Interviewer: The target is a RES domain-containing protein from Xanthomonas, possibly a single domain of it: MTVIEIFPSAGVGLVKLGMSRAEVHAVMGAPSTSFRKVPTSAYPTDAWHHNGFQVFYGGIEPSVEFIELSANCGFEVLCLGQRVFSTPASRLVEKFLAVTPFDSFDKELGYSYVFPALELALWRPDMEEPQGEYFSTVDIGCVGYFSRKIPAESTGET

The starting minibinder is: ETFVEVIEPIDLEEYERLDSSPIMIEVEFGGQRYTAYLDPDTNILSLTTLSNPNRGLVYQLERRER

Modelled complex:
């Protein structure tokens, strides 16, 4: 199985946060699919490997802001020396917690573990066994993606 | 915002009719709620979490209707 490494806040394999879409295509080739996950996305999401490697763009001149890997992407995914999708969720959380705390105010805590200092999140759609034994996705964002809290609450209340 | 509440998606074929109108549907899987959106250009159904709309599950629907 091919190994791919996550570099928190920096990238996954050859894809770096901050790359232009053209630069991503130069290193990854044409995406298998480009689609919108929500109708309000400013840019299509590029996907490879049965949609298990997804790259998201943002900003005025679009650049990579967020990358999501799914457990069935066909890679052995490594991050901080851990096999992200083949390490039980509780143990993986313990390993990452030894490096930095997770956001204990996460509205989806248990399903989701956001590590702001790493700009990284682990997620599972179900916390209960057997489906919840392993995480289903790992996300990484550019600096500030997770660590900067959105002030939009004040604008949404007016 | 247009939301259609669905306790559990029981018939994904009904969701294919949404490609003419980009609406978001709330569904529940495994005790977690999502916003469902069918991308009309690719026929990909995305179930994205409420706290992060970039995160979730994606399904390539296999229907090849014209």

Designer: Every structure and every verdict on binding here comes from computation, not from measurement.

Interviewer: The first trial makes Y37I in the binder's second strand. How does it fare?

Designer: It ranks far worse. The tyrosine lies against target R36, V38 and P39, whereas isoleucine reaches only P39, and binder S46 also loses touch with target K37. A short, branched side chain probably cannot span this stretch of target loop.

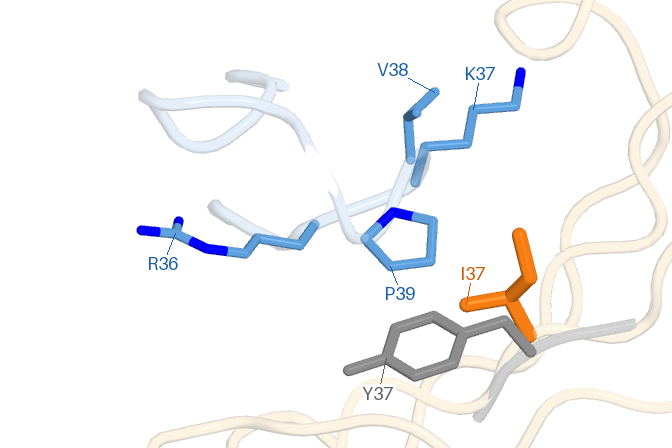
Y37I beside target R36, K37, V38 and P39, with the old side chain gray, the new one orange and target residues blue. Here and below, any dashes link polar atoms that lie close in one sampled model; only those that persist from model to model count as bonds in the text.

Interviewer: What about Y37F, together with the loop substitution P53K?

Designer: The ranking is about the same, so the starting design remains the current lead. Phenylalanine covers target R36 through P39, which suggests that the tyrosine hydroxyl is dispensable. Binder position 53 only grazes the target as either proline or lysine.

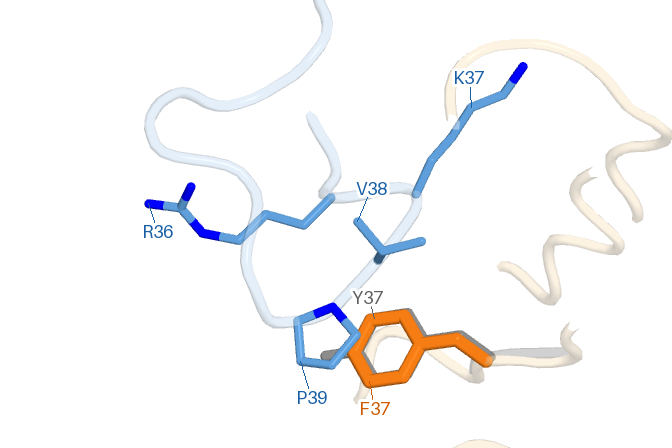
Y37F with target R36, K37, V38 and P39.

Interviewer: And D39I in the second strand, paired with R55H in a loop?

Designer: The calculation strongly disfavors the pair and finds no reliable binding arrangement. In the current lead, binder D39 rests on target F35 and hydrogen-bonds to the R36 backbone. Binder R55 forms a salt bridge with target E108, hydrogen-bonds to S112 and lies against W123 and D139. Isoleucine has no polar side chain, and histidine is shorter than arginine and mostly neutral, so either could be responsible.

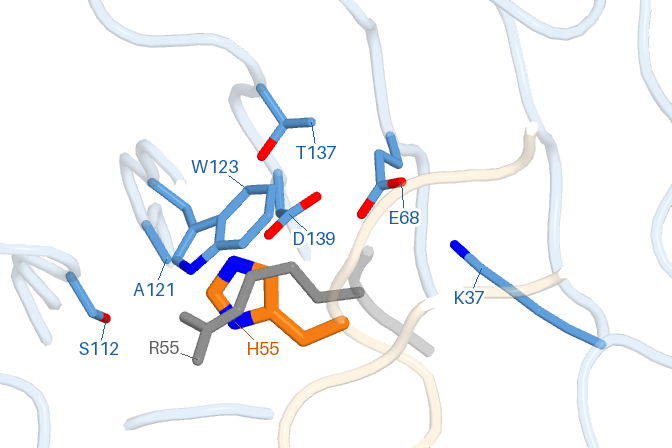
R55H near target E68, S112, W123 and D139.

Interviewer: How do T49A in a loop and L57Y in the fourth strand do together?

Designer: They rank far worse, again without a trustworthy model of the complex. The original threonine and leucine both touch target W123, and the leucine also meets P125. Alanine may leave a gap, or tyrosine may crowd the site, but this trial cannot separate the two.

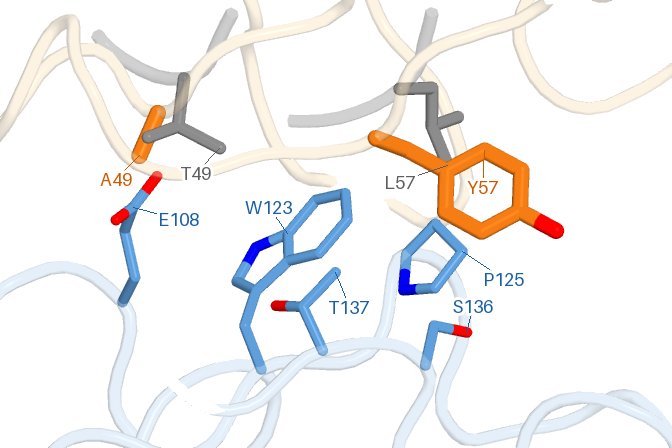
L57Y and T49A around target E108, W123 and P125.

Interviewer: What does R55Y do alone?

Designer: It is heavily disfavored. The tyrosine finds plenty to lean on, namely target F66, A121, W123, D139 and F146, but gives up the E108 salt bridge and the S112 hydrogen bond. Binder Q32 also leaves target W123 and the P125 backbone to bond with E108. I infer that this acidic patch needs a long, positive side chain more than added nonpolar contact.

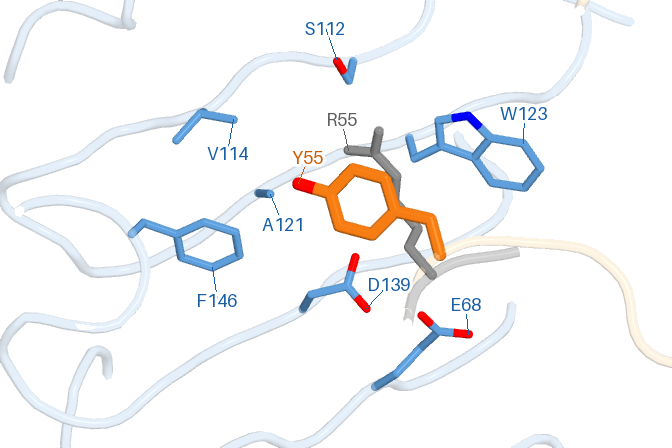
R55Y among target S112, A121, W123, D139 and F146.

Interviewer: The next trial combines two loop substitutions, M24S and N54R.

Designer: That design ranks better and becomes the current lead. The asparagine at 54 had a backbone hydrogen bond to target K37, contact with F56 and F66, and a hydrogen bond to Y145. Arginine keeps all that, and adds a salt bridge with target E65 and a hydrogen bond to the Y57 backbone. Binder V58 now touches target K37, while position 24 loses its steady contact with P39. Arginine looks the likelier source of the gain, though the two changes arrive together.

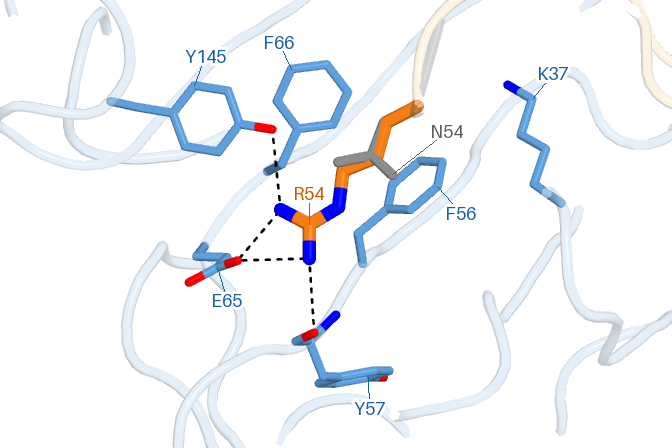
N54R with target K37, F56, Y57, E65, F66 and Y145.

Interviewer: From that design, what happens with R54M?

Designer: It ranks far worse. Methionine keeps the backbone bond to target K37 and nestles against V38, F56 and F66, but the polar links to E65, Y57 and Y145 vanish. Length and hydrophobic contact seem insufficient without a polar tip.

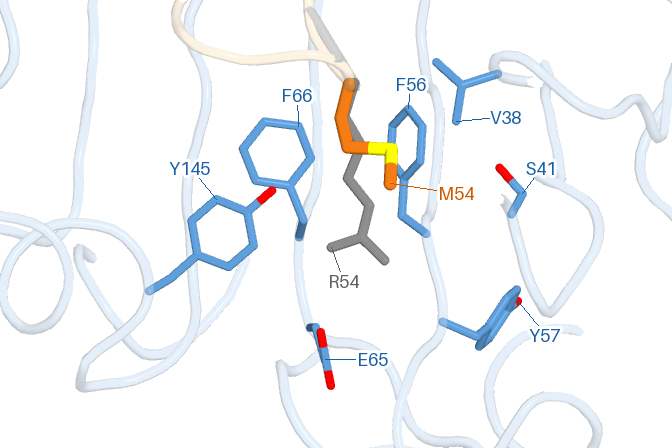
R54M near target V38, F56, Y57, E65, F66 and Y145.

Interviewer: And the loop substitutions T42Q and N52R?

Designer: The calculation disfavors them by a wide margin. Binder T42 sat on target T33 and F35, while glutamine merely brushes S34 and F35. Arginine at 52 trades faint contacts for a salt bridge with target D106. Elsewhere some contacts form, but binder Q32 loses its hold on target W123 and the R124 and P125 backbone. A new salt bridge does not guarantee a better interface, though the blame cannot be assigned to either substitution.

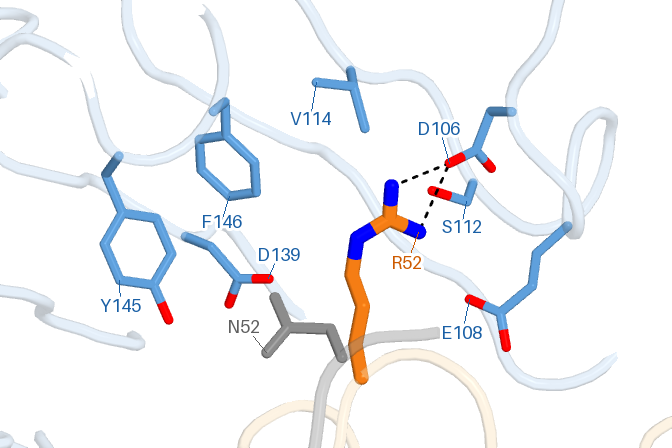
N52R near target D106, E108, D139, Y145 and F146.

Interviewer: What about S46E in the third strand with L57K in the fourth?

Designer: They rank far worse, and the predicted placement of the binder becomes unreliable. Binder S46 was against target K37, and L57 against W123. Glutamate might seem a natural partner for that lysine, but it needs more room than serine, and lysine at 57 puts a charge where a nonpolar side chain sat. Either could be the problem.

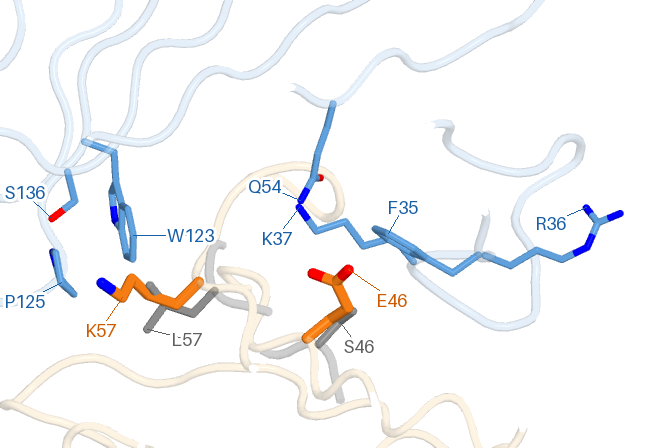
S46E and L57K around target F35, K37, W123 and P125.

Interviewer: Now D39S, along with R54N, which restores the original asparagine.

Designer: This ranks worse. Serine reproduces the aspartate's contact with target F35 and its bond to the R36 backbone. Asparagine retains the bond to target Y145 but cannot reach E65 or the Y57 backbone. The contacts point to position 54 as the cause, without proving it.

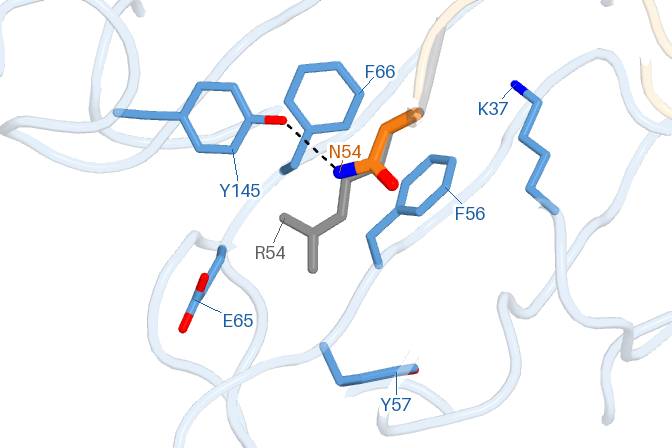
R54N with target K37, F56, Y57, E65, F66 and Y145.

Interviewer: How does R54V compare?

Designer: It is strongly disfavored. Valine preserves the backbone bond to target K37 and contact with F56 and F66, but nothing ties it to E65, Y57 or Y145. Like methionine, it is nonpolar, which probably leaves those polar groups poorly satisfied.

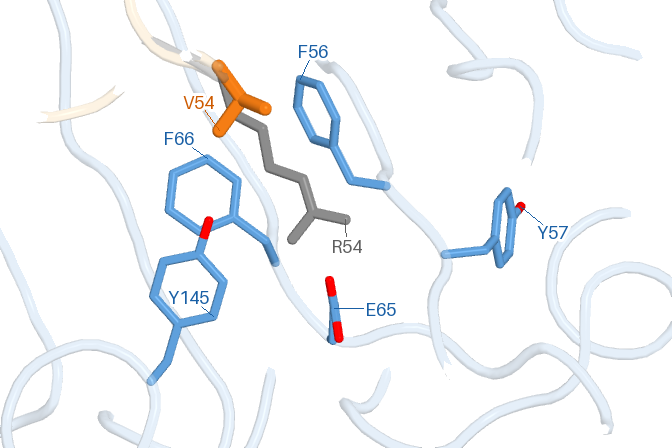
R54V beside target F56, Y57, E65, F66 and Y145.

Interviewer: And P53L, next door?

Designer: The ranking hardly moves, and the current lead stays. Proline just skims target V38, and leucine skims K37 and V38. Binder V58 slips off target K37 at no evident cost. Together with the earlier lysine, this suggests that position 53 is tolerant.

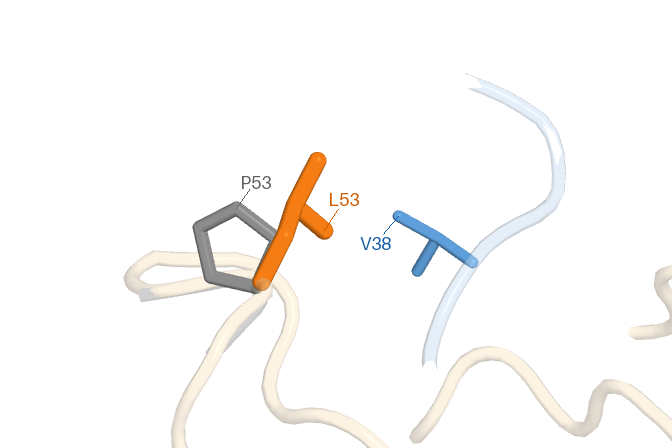
P53L near target V38.

Interviewer: What comes of I23E, in a binder loop?

Designer: It is favored by the calculation and is carried forward as the current lead, alongside M24S and N54R. The isoleucine hardly reached target P39, and glutamate makes no consistent contact. Binder Q32 even loses its interactions with target W123, and binder D39 its bond to the R36 backbone. The contacts do not explain the gain.

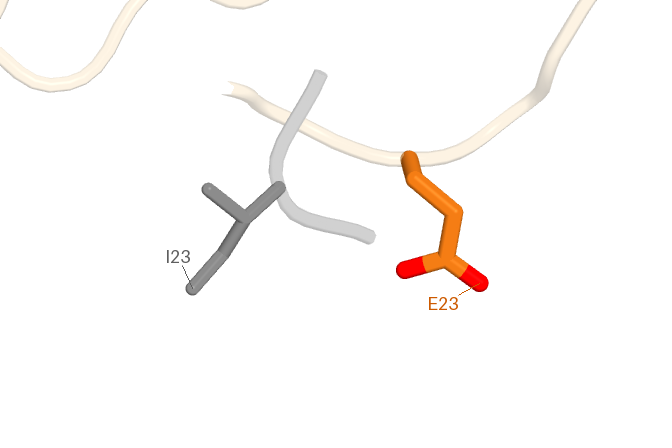
I23E, with the old binder laid onto the new pose and no target residue near enough to draw.

Interviewer: Then V6A in a loop, with I44V in the third strand?

Designer: They rank about level with the current lead and are not kept. Position 6 has no lasting target contact either way. Valine at 44 lets go of target T33 but stays on F35, which may be the more important partner.

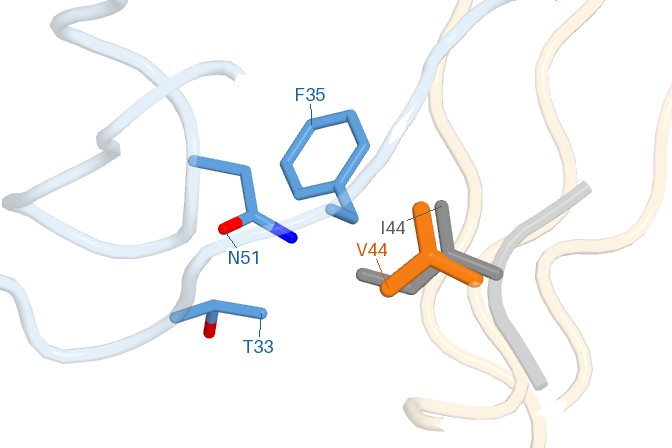
I44V with target T33, F35 and N51.

Interviewer: What about E1R at the binder's N-terminus, plus the loop substitution L50E?

Designer: The calculation is essentially indifferent, so the current lead stands. Neither residue at position 1 engages the target. Leucine at 50 was only just touching target E108; with glutamate, the backbones of binder residues 50 and 51 hydrogen-bond to it. Binder Q32 also regains target W123, yet these additions bring no net benefit.

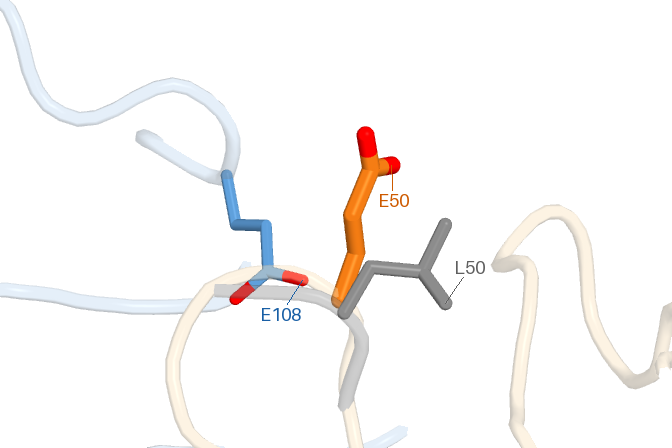
L50E beside target E108.

Interviewer: How do Q32S in the second strand and R54H fare together?

Designer: They rank worse. Binder Q32 lay against target Y111, which serine scarcely reaches. Histidine keeps the backbone bond to target K37, contact with F56, F66 and Y145, and the Y145 hydrogen bond, but loses E65 and the Y57 backbone. Binder T42 also comes away from target T33.

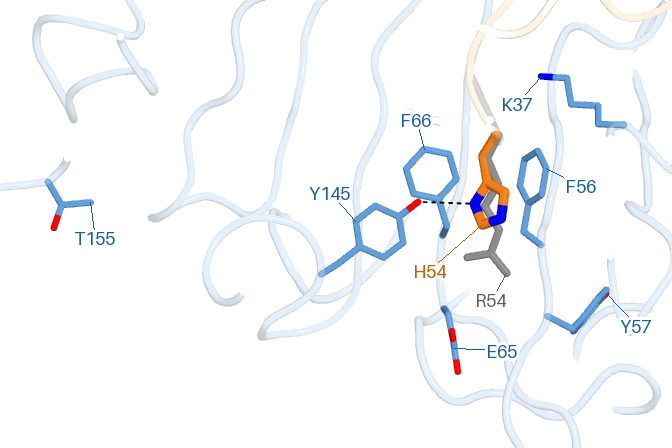
R54H, from the paired trial, with target F56, Y57, E65, F66 and Y145.

Interviewer: And R54H with Q32 left in place?

Designer: That is also disfavored, so histidine alone is enough to cause a drop. It again bonds to target Y145 while missing E65 and Y57. The designs with histidine or asparagine here lose less than those with methionine or valine, which suggests that the Y145 bond is worth something and that arginine's reach and charge add more.

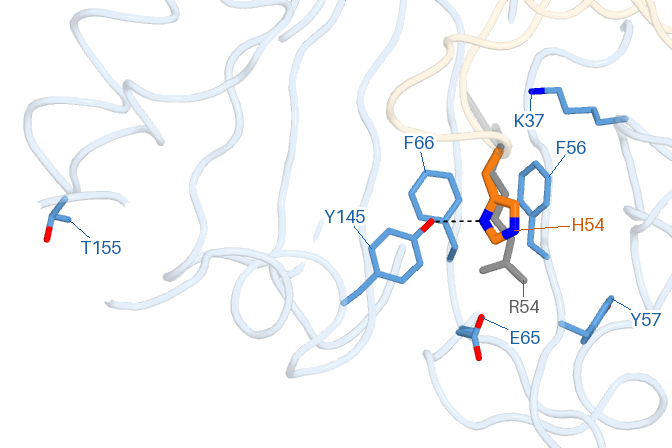
R54H alone with target F56, Y57, E65, F66 and Y145.

Interviewer: What happens with Y37M and N52F?

Designer: The pair ranks about the same and is not adopted. Methionine still spans target R36, V38 and P39, so position 37 may need reach more than a ring. Phenylalanine at 52 replaces glancing contacts by settling against target V114, F146 and K149. Hydrogen bonds appear elsewhere, including one from the binder G56 backbone to target E68, while binder S51 loses its bond to E108. Gains and losses could be cancelling.

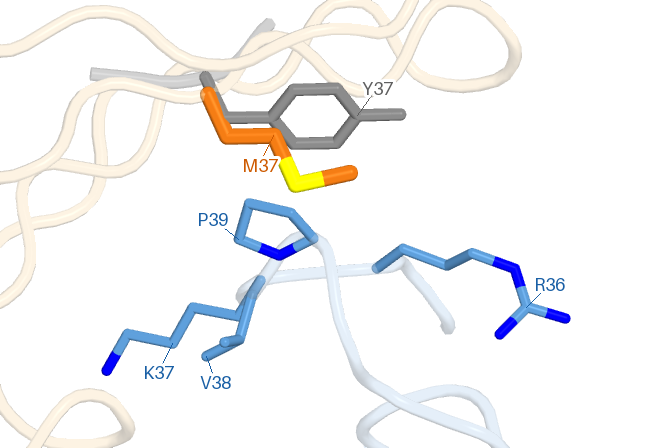
Y37M along target R36, K37, V38 and P39.

Interviewer: And L50M?

Designer: It leaves the ranking practically unchanged. Where leucine grazed target E108, methionine bonds to it through the backbone, as glutamate did. The side chain at 50 seems to matter little.

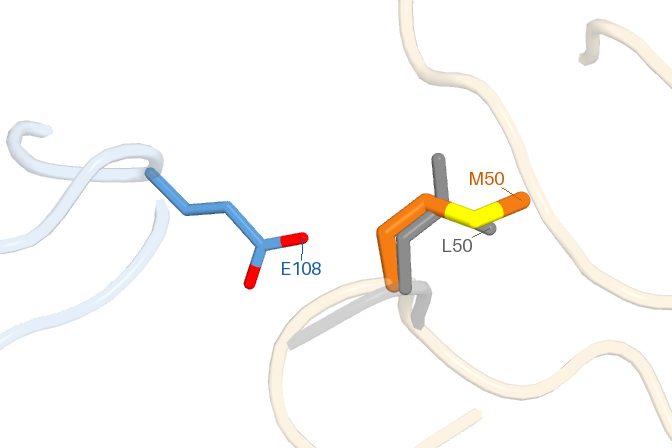
L50M next to target E108.

Interviewer: Which design comes out best overall?

Designer: The one carrying I23E, M24S and N54R. It ranks far better than the start, and its interface is predicted with confidence. Its sequence is: ETFVEVIEPIDLEEYERLDSSPESIEVEFGGQRYTAYLDPDTNILSLTTLSNPRRGLVYQLERRER

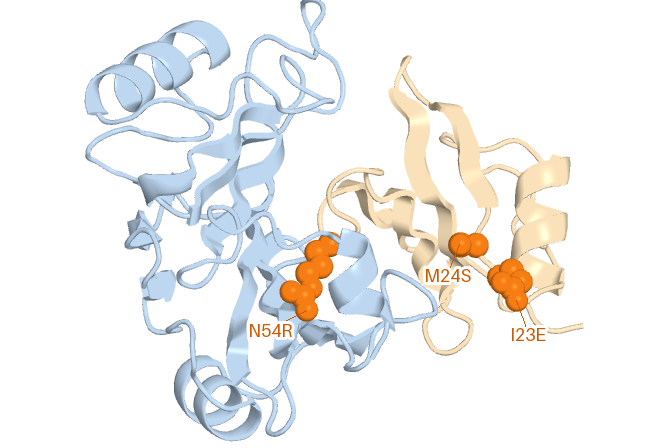
The final complex, with the target pale blue, the binder pale orange and the side chains that differ from the start as orange spheres.

Interviewer: So what does this target want from a binder?

Designer: The predictions favor neighboring arginines at binder positions 54 and 55. R54 lies across target F56 and F66 and reaches E65, Y145 and the Y57 backbone. R55 lies against target W123 and reaches E108 and S112. Every replacement tried for either arginine gives a design that ranks lower, so both appear to need length and positive charge.

At binder position 37, they favor a side chain that can span target R36 to P39. Tyrosine serves, as do phenylalanine and methionine in paired trials, but isoleucine is one to avoid. Binder T42 and I44 cover target F35, S46 meets K37, and T49 and L57 rest on W123. Apart from the tolerated valine at 44, changes at those positions come only in strongly disfavored pairs, so keeping these small or aliphatic residues, and avoiding charges at 46 and 57, is the cautious reading.

Positions 50 and 53 look permissive, and glutamate at 23 is favored for reasons the contacts leave open. Above all, the predictions warn against trading the arginines' polar interactions for nonpolar contact.